# Reading a nanobody interface with pyridoxamine 5-phosphate oxidase

Target, pyridoxamine 5-phosphate oxidase: MLLSEPIKDIFITEKYHQLGTCSKDGIPNVCYVGAKFLTDDGKIVIVDNYMLKTKDNLLENPNVSLMMRRGGEAYQLKGHCTYVTEGDIYEEARKWMKSKGEKYPAKGALIIEVETMYNSAAGEHAGEKCS

Starting binder, a nanobody: EVQLVESGGGLVQPGGSLRLSCAASGFTISSYYMAWFRQAPGKEREFVAESDPNGRPEYGASVVGRFTMSRDDSKNTVYLQMNSLRAEDTAVYYCAAWNQRSPPAKNMYWGQGTLVTVSS

Folding the sequences together gives this model.
Amino acid sequence: MLLSEPIKDIFITEKYHQLGTCSKDGIPNVCYVGAKFLTDDGKIVIVDNYMLKTKDNLLENPNVSLMMRRGGEAYQLKGHCTYVTEGDIYEEARKWMKSKGEKYPAKGALIIEVETMYNSAAGEHAGEKCS
Amino acid sequence: EVQLVESGGGLVQPGGSLRLSCAASGFTISSYYMAWFRQAPGKEREFVAESDPNGRPEYGASVVGRFTMSRDDSKNTVYLQMNSLRAEDTAVYYCAAWNQRSPPAKNMYWGQGTLVTVSS
């Protein structure tokens, strides 16, 4: 799914977002994510520098939710995640983190394919699926 | 065409201060991460500081507490205020820019660098 320009703008301008994952038994986890970028084909990449519970969840349940907020705007992006430790996208993430130093180990990369988007801002359109 | 032009480098004594500027042209910095890196002779390039699009700074461990990065989007320019300079701060300082719309490692813009020499 291609992200709309307003959603892309929030993604690139806000540093942190909240990433939701869950175990195969439905136990949720939420973490902040900041090391991120888009691919040319509209996928979201998040670098795993220090994830533990999030990584454990993704190895058994690929479903994710990404909450993004800026002022009075909020969107929840839902989709599937692949965890990678090799390949072109991982190498882009690894090279970027290496340029910033050793406190950015780049253990892997999360590749999120967005399937649905929801308005999560309070108001008359709260919870509506975005077309 | 995109350009990043650093200025303000020079010779300074230990304990001194310098302010570097990086003027951007060919794009507006408002949605970009802006950063400073440095490279001393014979060493790998080292991260110094970055500013997210909202002006939140992050610093390398070797400079935290001594250097301050700021941005002025109205002038399309970023700054690096370097205080309490040490001999080990001697390097060519490079300005860089990227945004998260694309993979940063292959899509980062770089300036040509400005030399800072800290010597008695």

The site includes a target helix carrying Glu5, Lys8, Ile12 and Thr13, a strand from Lys36 to Thr39, and another helix carrying Glu92, Lys95, Trp96 and Lys100. The binder's CDR3 loop reaches the strand and both helices. Its CDR2 meets Thr13, Lys100 and the target's loop lysines, Lys15 and Lys103.

Every structure and effect on binding here comes from computation, not experiment. Numbering is sequential along each chain and follows no antibody scheme. Each trial modifies the baseline, the best design so far.

## CDR3 against the helices

Trial 1. Is A105T predicted to compromise binding relative to the starting design?

Result: No, it roughly matches it, and the baseline stays. Binder Ala105 rests against target Glu92, Lys95 and Trp96. Threonine still touches Lys95 and Trp96 while hydrogen-bonding to Glu92, but binder Glu58 loses its salt bridge to target Lys103. Gain and loss may cancel.

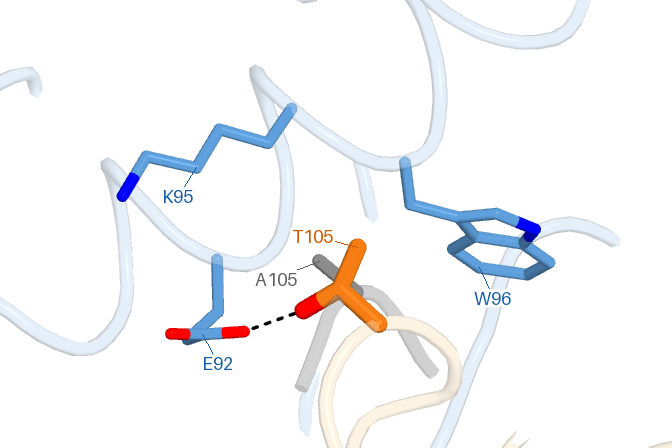
A105T beside target Glu92, Lys95 and Trp96, with the old side chain gray, the new one orange and target residues blue. Throughout, dashed lines are the polar contacts of just the one model drawn; the text counts only contacts that most of the models share.

Trial 2. Is P53G/Y59R/R101K/K106R expected to enhance affinity, reduce it or leave it alone?

Result: It greatly reduces predicted affinity. In CDR3, Lys101 preserves the salt bridge to target Glu5, but Arg106 loses the backbone hydrogen bond to target Glu92. In CDR2, Gly53 largely gives up proline's contact with target Thr13, and Arg59 finds no lasting partner. Conserving a charge need not conserve a contact.

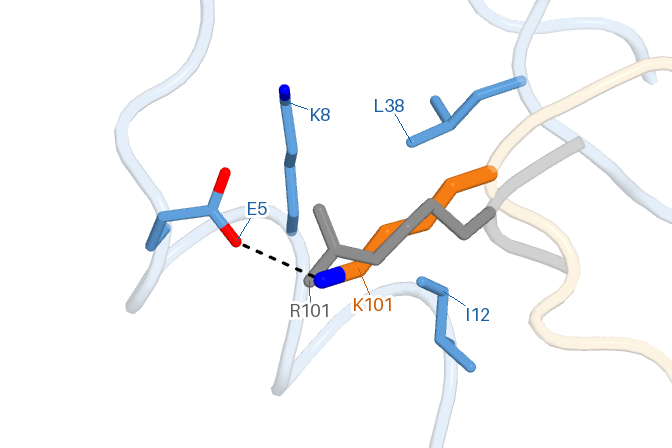
R101K with target Glu5, Lys8, Ile12 and Leu38.

## CDR2 and the target's lysines

Trial 3. Does E58L bring about stronger predicted binding than the baseline's?

Result: No, modelled binding weakens sharply. Binder Glu58 forms salt bridges with target Lys15, Lys100 and Lys103 and a hydrogen bond to Tyr104. Leucine's side chain can do neither, and the variant has no reliable bound structure. This lone substitution suggests that the lysine cluster needs a negative partner.

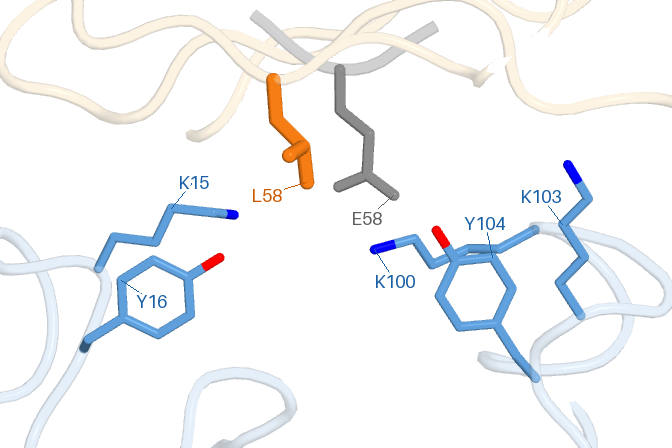
E58L among target Lys15, Lys100, Lys103 and Tyr104.

Trial 4. Does N54D/R56K/R101S/A105S weaken or strengthen the modelled association?

Result: It weakens it greatly, leaving the new contacts uncertain. In the baseline, CDR2's Asn54 hydrogen-bonds to the target's Thr13 backbone, and CDR3's Arg101 pairs with target Glu5. Aspartate lacks asparagine's hydrogen-bond donor and serine lacks arginine's charge, so either loss could contribute.

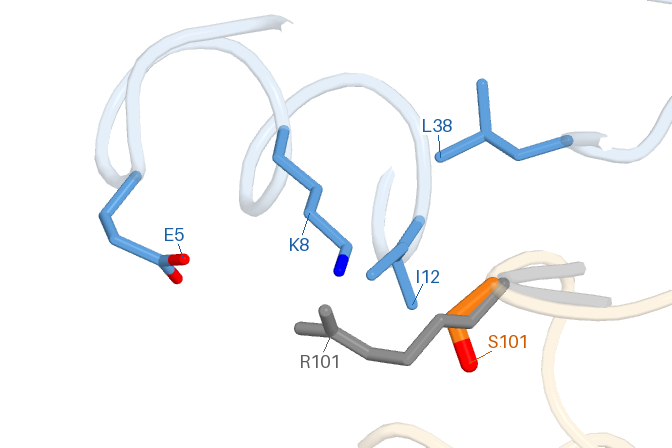
R101S near target Glu5, Lys8 and Ile12.

## The strand and its surroundings

Trial 5. Would E58D/Q100E/P103S/P104W hurt the binder's predicted grip?

Result: Yes, badly, and no dependable binding geometry emerges. In the baseline CDR3, Gln100 hydrogen-bonds to the target strand, while Pro103 and Pro104 lie against target Phe37. Replacing the prolines may reshape the loop, and shortening binder Glu58 may put the lysines out of reach.

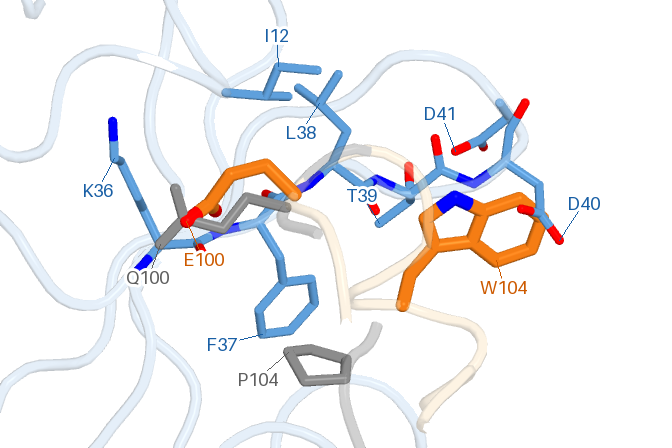
Q100E/P104W overlaid on the baseline pose, near target Lys36, Phe37, Leu38 and Asp40.

Trial 6. Does S31G/P53G/Q100R/P104G sacrifice computed binding strength?

Result: Yes, a great deal, and the binder cannot be placed with confidence. Glycines enter every CDR, replacing among others the prolines that touch target Thr13, Phe37 and Trp96. Looser loops are one possible cause; a positive binder Arg100 near target Lys36 is another.

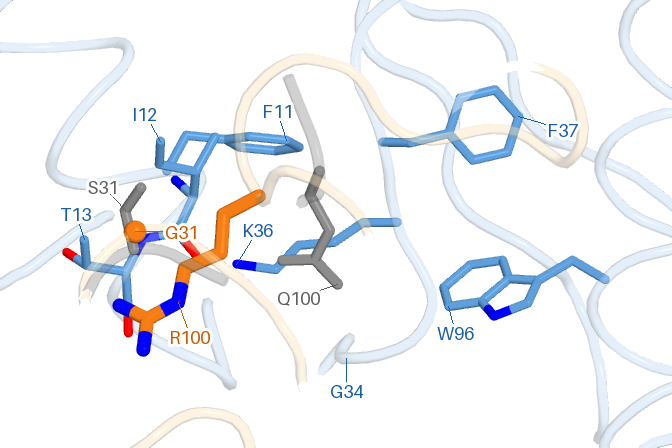
Q100R/S31G overlaid on the baseline pose, near target Ile12, Thr13, Lys36 and Phe37.

Trial 7. Is P53N/E58Y/S102T/K106S expected to compromise binding?

Result: Yes, severely. Binder Tyr58 leans on target Lys15 and Tyr16 in place of glutamate's salt bridges, and binder Asn54 loses its bond to target Thr13. Binder Asn53 keeps touching Thr13 and Ser106 adds a hydrogen bond to target Glu92, yet that is not enough. The missing charge is a likely contributor, as with E58L.

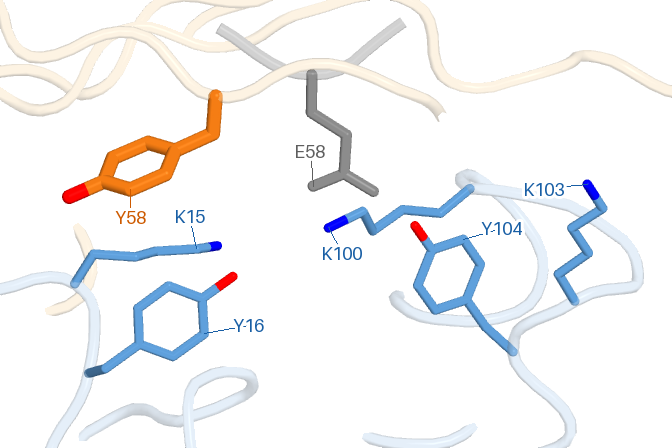
E58Y with target Lys15, Tyr16, Lys100 and Lys103.

Trial 8. How should we class S31W/R101L/A105G/M108N: enhancing, reducing or neutral for predicted affinity?

Result: Strongly reducing, with no trustworthy bound arrangement. Binder Ser31 and Met108 only graze the target in the baseline, whereas Arg101 supplies a salt bridge and Ala105 sits against a helix. Removing that charge and methyl group may matter, though the effects cannot be separated.

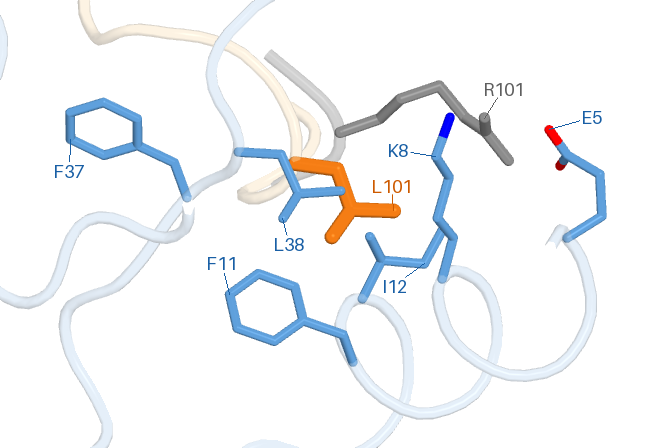
R101L overlaid on the baseline pose, near target Glu5, Lys8 and Ile12.

Trial 9. Does P104M bring about stronger binding in the model?

Result: No, predicted binding is far weaker. CDR3's Pro104 nestles against target Phe37 and Trp96, and with methionine no convincing complex forms. Both side chains are nonpolar, so proline's compact ring or its restraint on the backbone probably matters.

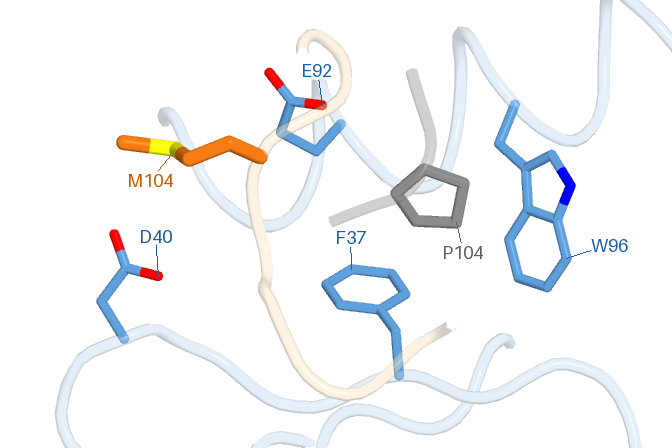
P104M overlaid on the baseline pose, beside target Phe37, Glu92 and Trp96.

## CDR1 and its neighbouring loops

Trial 10. Does Y33R weaken or strengthen the predicted association?

Result: It strengthens it, and Y33R joins the baseline. In CDR1, Tyr33 only brushes target Ile12 and Lys15, while Arg33 lies near target Lys100, normally an unfavorable pairing of like charges. Elsewhere, binder Arg56, Trp98 and Arg101 gain contacts with target Lys15, Phe37 and Asp9 respectively, while others disappear, including binder Glu58's salt bridge to Lys15. The benefit may be indirect; the contacts do not clearly explain it.

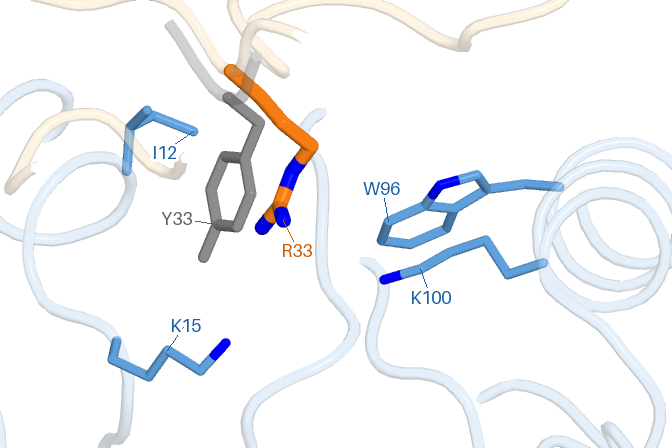
Y33R with target Ile12, Lys15, Trp96 and Lys100.

Trial 11. Would R33K/E50Y/R56K/Y59E hurt the new baseline's modelled grip?

Result: Yes, it is predicted to loosen greatly, and the binder's placement becomes uncertain. Binder positions 33 and 56 stay positive, but tyrosine cannot reproduce the salt bridge from CDR2's Glu50 to target Lys100. That loss is a plausible cause, untested on its own.

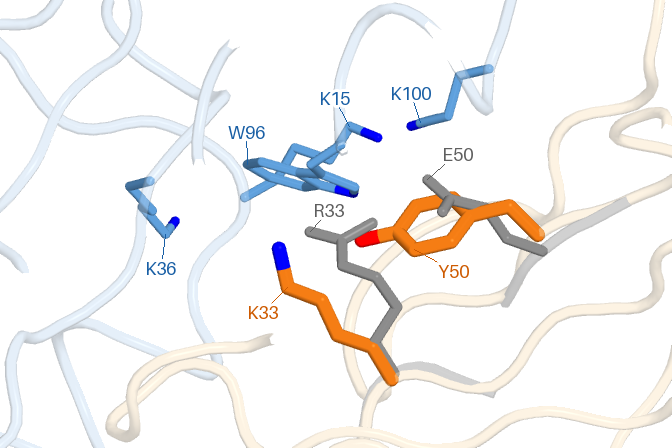
R33K/E50Y overlaid on the baseline pose, near target Lys15, Lys36, Trp96 and Lys100.

Trial 12. Does R33L/R56K/N99A/S102T sacrifice predicted binding strength?

Result: Yes, heavily, with no reliable structure to show why. The binder gives up the previously helpful Arg33. It also changes Arg56, which touches target Lys15, and Ser102, whose backbone bonds to target Leu38. Threonine's branch might disturb that backbone pairing.

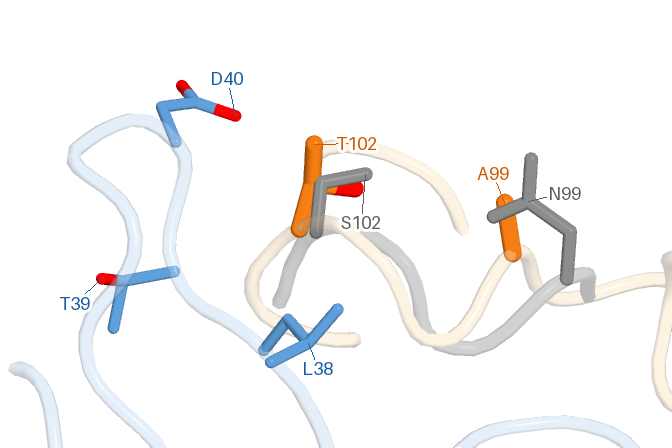
S102T/N99A with target Leu38, Thr39 and Asp40.

Trial 13. Is E50S/E58G/R101L/P103S predicted to compromise binding?

Result: Yes, by a wide margin, and the bound geometry is unresolved. The binder loses the glutamates facing target Lys100 and Lys103, the arginine pairing with target Glu5 and Asp9, and a proline against the strand. Stripping away so much charge complementarity probably contributes.

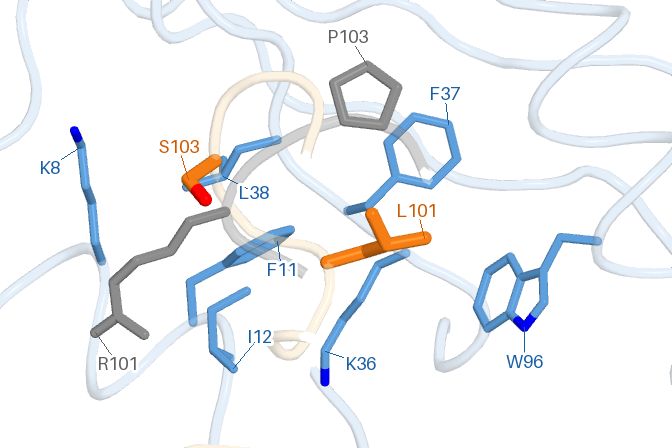
R101L/P103S overlaid on the baseline pose, near target Lys8, Ile12, Phe37 and Leu38.

Trial 14. Does R33W/D52T/N54D/Q100D count as enhancing, reducing or neutral for computed affinity?

Result: Reducing, and greatly so. Binder Trp33 gains a hydrogen bond to the target's Ile12 backbone, and Asp100 a salt bridge to target Lys36. However, binder Asp54 loses the bond to target Thr13 and sits near negative Glu14, while binder Glu58 parts from target Lys100. The costs in CDR2 may outweigh the new bonds.

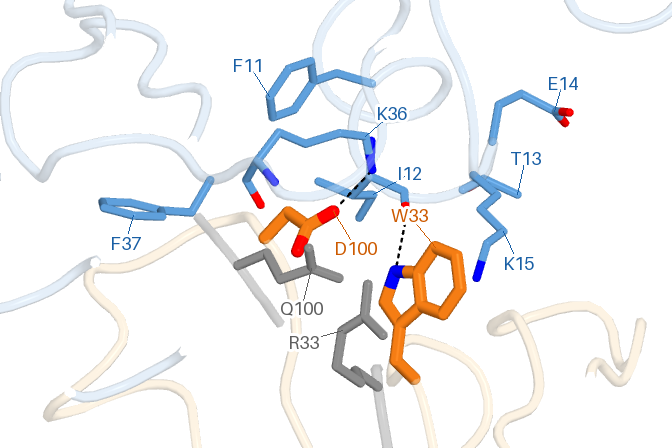
Q100D/R33W with target Ile12, Lys15, Lys36 and Phe37.

## CDR3 around target Phe37 and Trp96

Trial 15. Does W98Y/Q100L/S102R/A105L bring about stronger predicted binding?

Result: Yes, much stronger, and all four CDR3 substitutions enter the baseline. Tyr98 gives up tryptophan's contact with target Phe37 but adds a hydrogen bond to target Trp96. Leu100 loses glutamine's bond to the target's Lys36 backbone, keeps the backbone pairing with Leu38, and fits against Ile12, Lys36, Phe37 and Trp96.

Binder Arg102 trades a backbone bond with target Leu38 for a salt bridge to Asp40, and binder Leu105 adds packing against target Lys95 and Trp96. Fuller coverage of this largely nonpolar patch, with a charge pair at its edge, may explain the gain, though no single substitution can be credited.

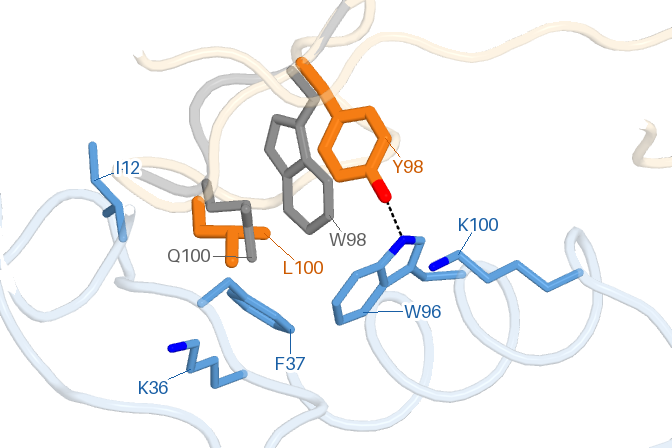
Q100L/W98Y with target Ile12, Lys36, Phe37 and Trp96.

Trial 16. Does K106N weaken or strengthen the computed association?

Result: It weakens it. Binder Lys106 lies against target Glu92 and hydrogen-bonds to it through the backbone, whereas asparagine hardly reaches it. Binder Pro104 also loses touch with Glu92, suggesting that lysine helps seat this stretch of CDR3.

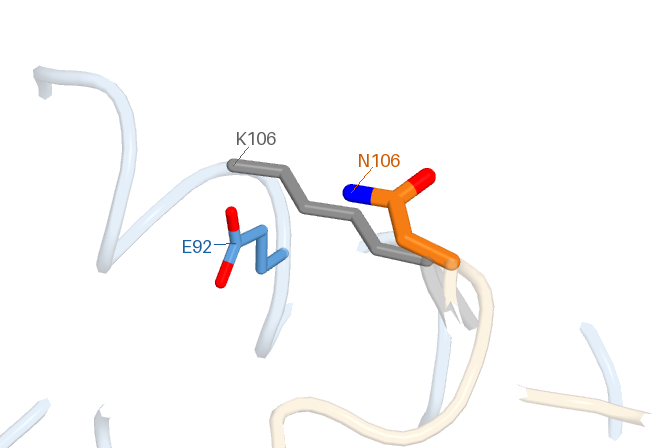
K106N beside target Glu92.

Trial 17. Would P53D/R101Q/P103V/L105I hurt the binder's expected grip?

Result: Yes, predicted binding falls steeply. Binder Asp53 still touches target Thr13, but neutral Gln101 loses the salt bridge to target Glu5, and Val103 loses contact with target Thr39. The backbone bonds from binder positions 105 and 106 to target Glu92 also vanish, perhaps because valine and isoleucine branch close to the backbone and shift the loop.

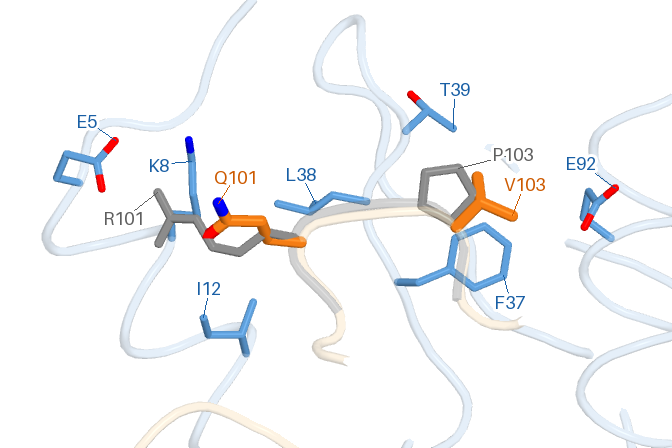
R101Q/P103V with target Glu5, Lys8, Phe37, Thr39 and Glu92.

Trial 18. Does Y98L/L100F/P103A/L105M sacrifice modelled binding strength?

Result: Yes, a large amount. Binder Phe100 and Met105 retain most of their predecessors' contacts, but Leu98 loses tyrosine's hydrogen bond and packing with target Trp96. Binder Ala103 gains a backbone bond to target Asp40 while leaving Phe37 and Thr39. Nonpolar character alone seems insufficient here.

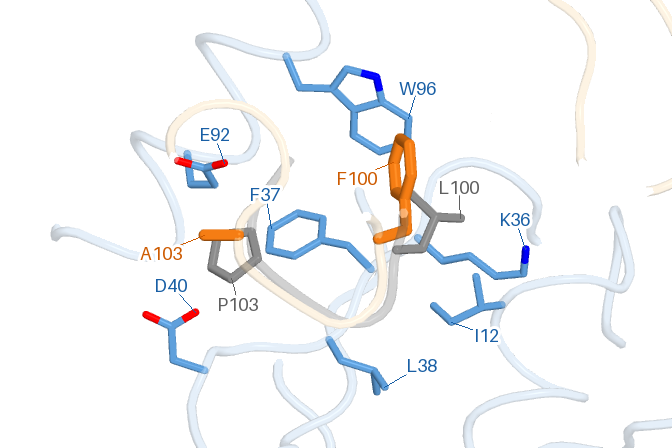
L100F/P103A with target Ile12, Phe37, Asp40 and Trp96.

## The whole interface

The best design is Y33R/W98Y/Q100L/S102R/A105L. It is predicted to bind far better than the starting nanobody, and its interface is modelled with confidence.

Final sequence: EVQLVESGGGLVQPGGSLRLSCAASGFTISSYRMAWFRQAPGKEREFVAESDPNGRPEYGASVVGRFTMSRDDSKNTVYLQMNSLRAEDTAVYYCAAYNLRRPPLKNMYWGQGTLVTVSS

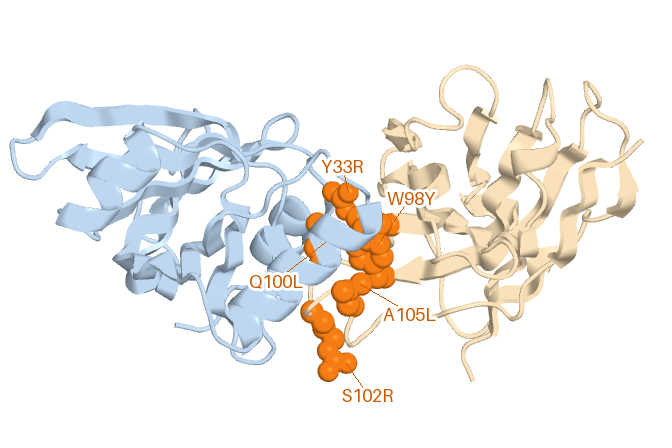
The final complex, with the target pale blue, the binder pale orange and side chains that differ from the start as orange spheres.

What, then, does this target want? The predictions favor glutamates at binder positions 50 and 58, facing the target's lysines, with the clearest evidence for Glu58. They also prefer arginine to tyrosine at binder position 33, for reasons that remain unclear. Binder Pro53 and Asn54 hold target Thr13, while framework Phe37 and Phe47, never varied, rest on target Ser99 and Lys100.

In CDR3, the predictions favor a closely fitted surface over target Ile12, Phe37 and Trp96: a hydrogen-bonding aromatic at binder position 98, leucines at 100 and 105, and prolines at 103 and 104. Around it, binder Arg101, Arg102 and Lys106 meet the target's acidic Glu5, Asp40 and Glu92. Single substitutions support Pro104 and Lys106; the other CDR3 preferences rest on combined changes.

The predictions argue against neutralizing binder Glu58, replacing Pro104 with a flexible chain, or exchanging Lys106 for asparagine. More tentatively, they warn against adding glycines to the loops, placing an acid beside target Glu14, or giving up contact with target Trp96.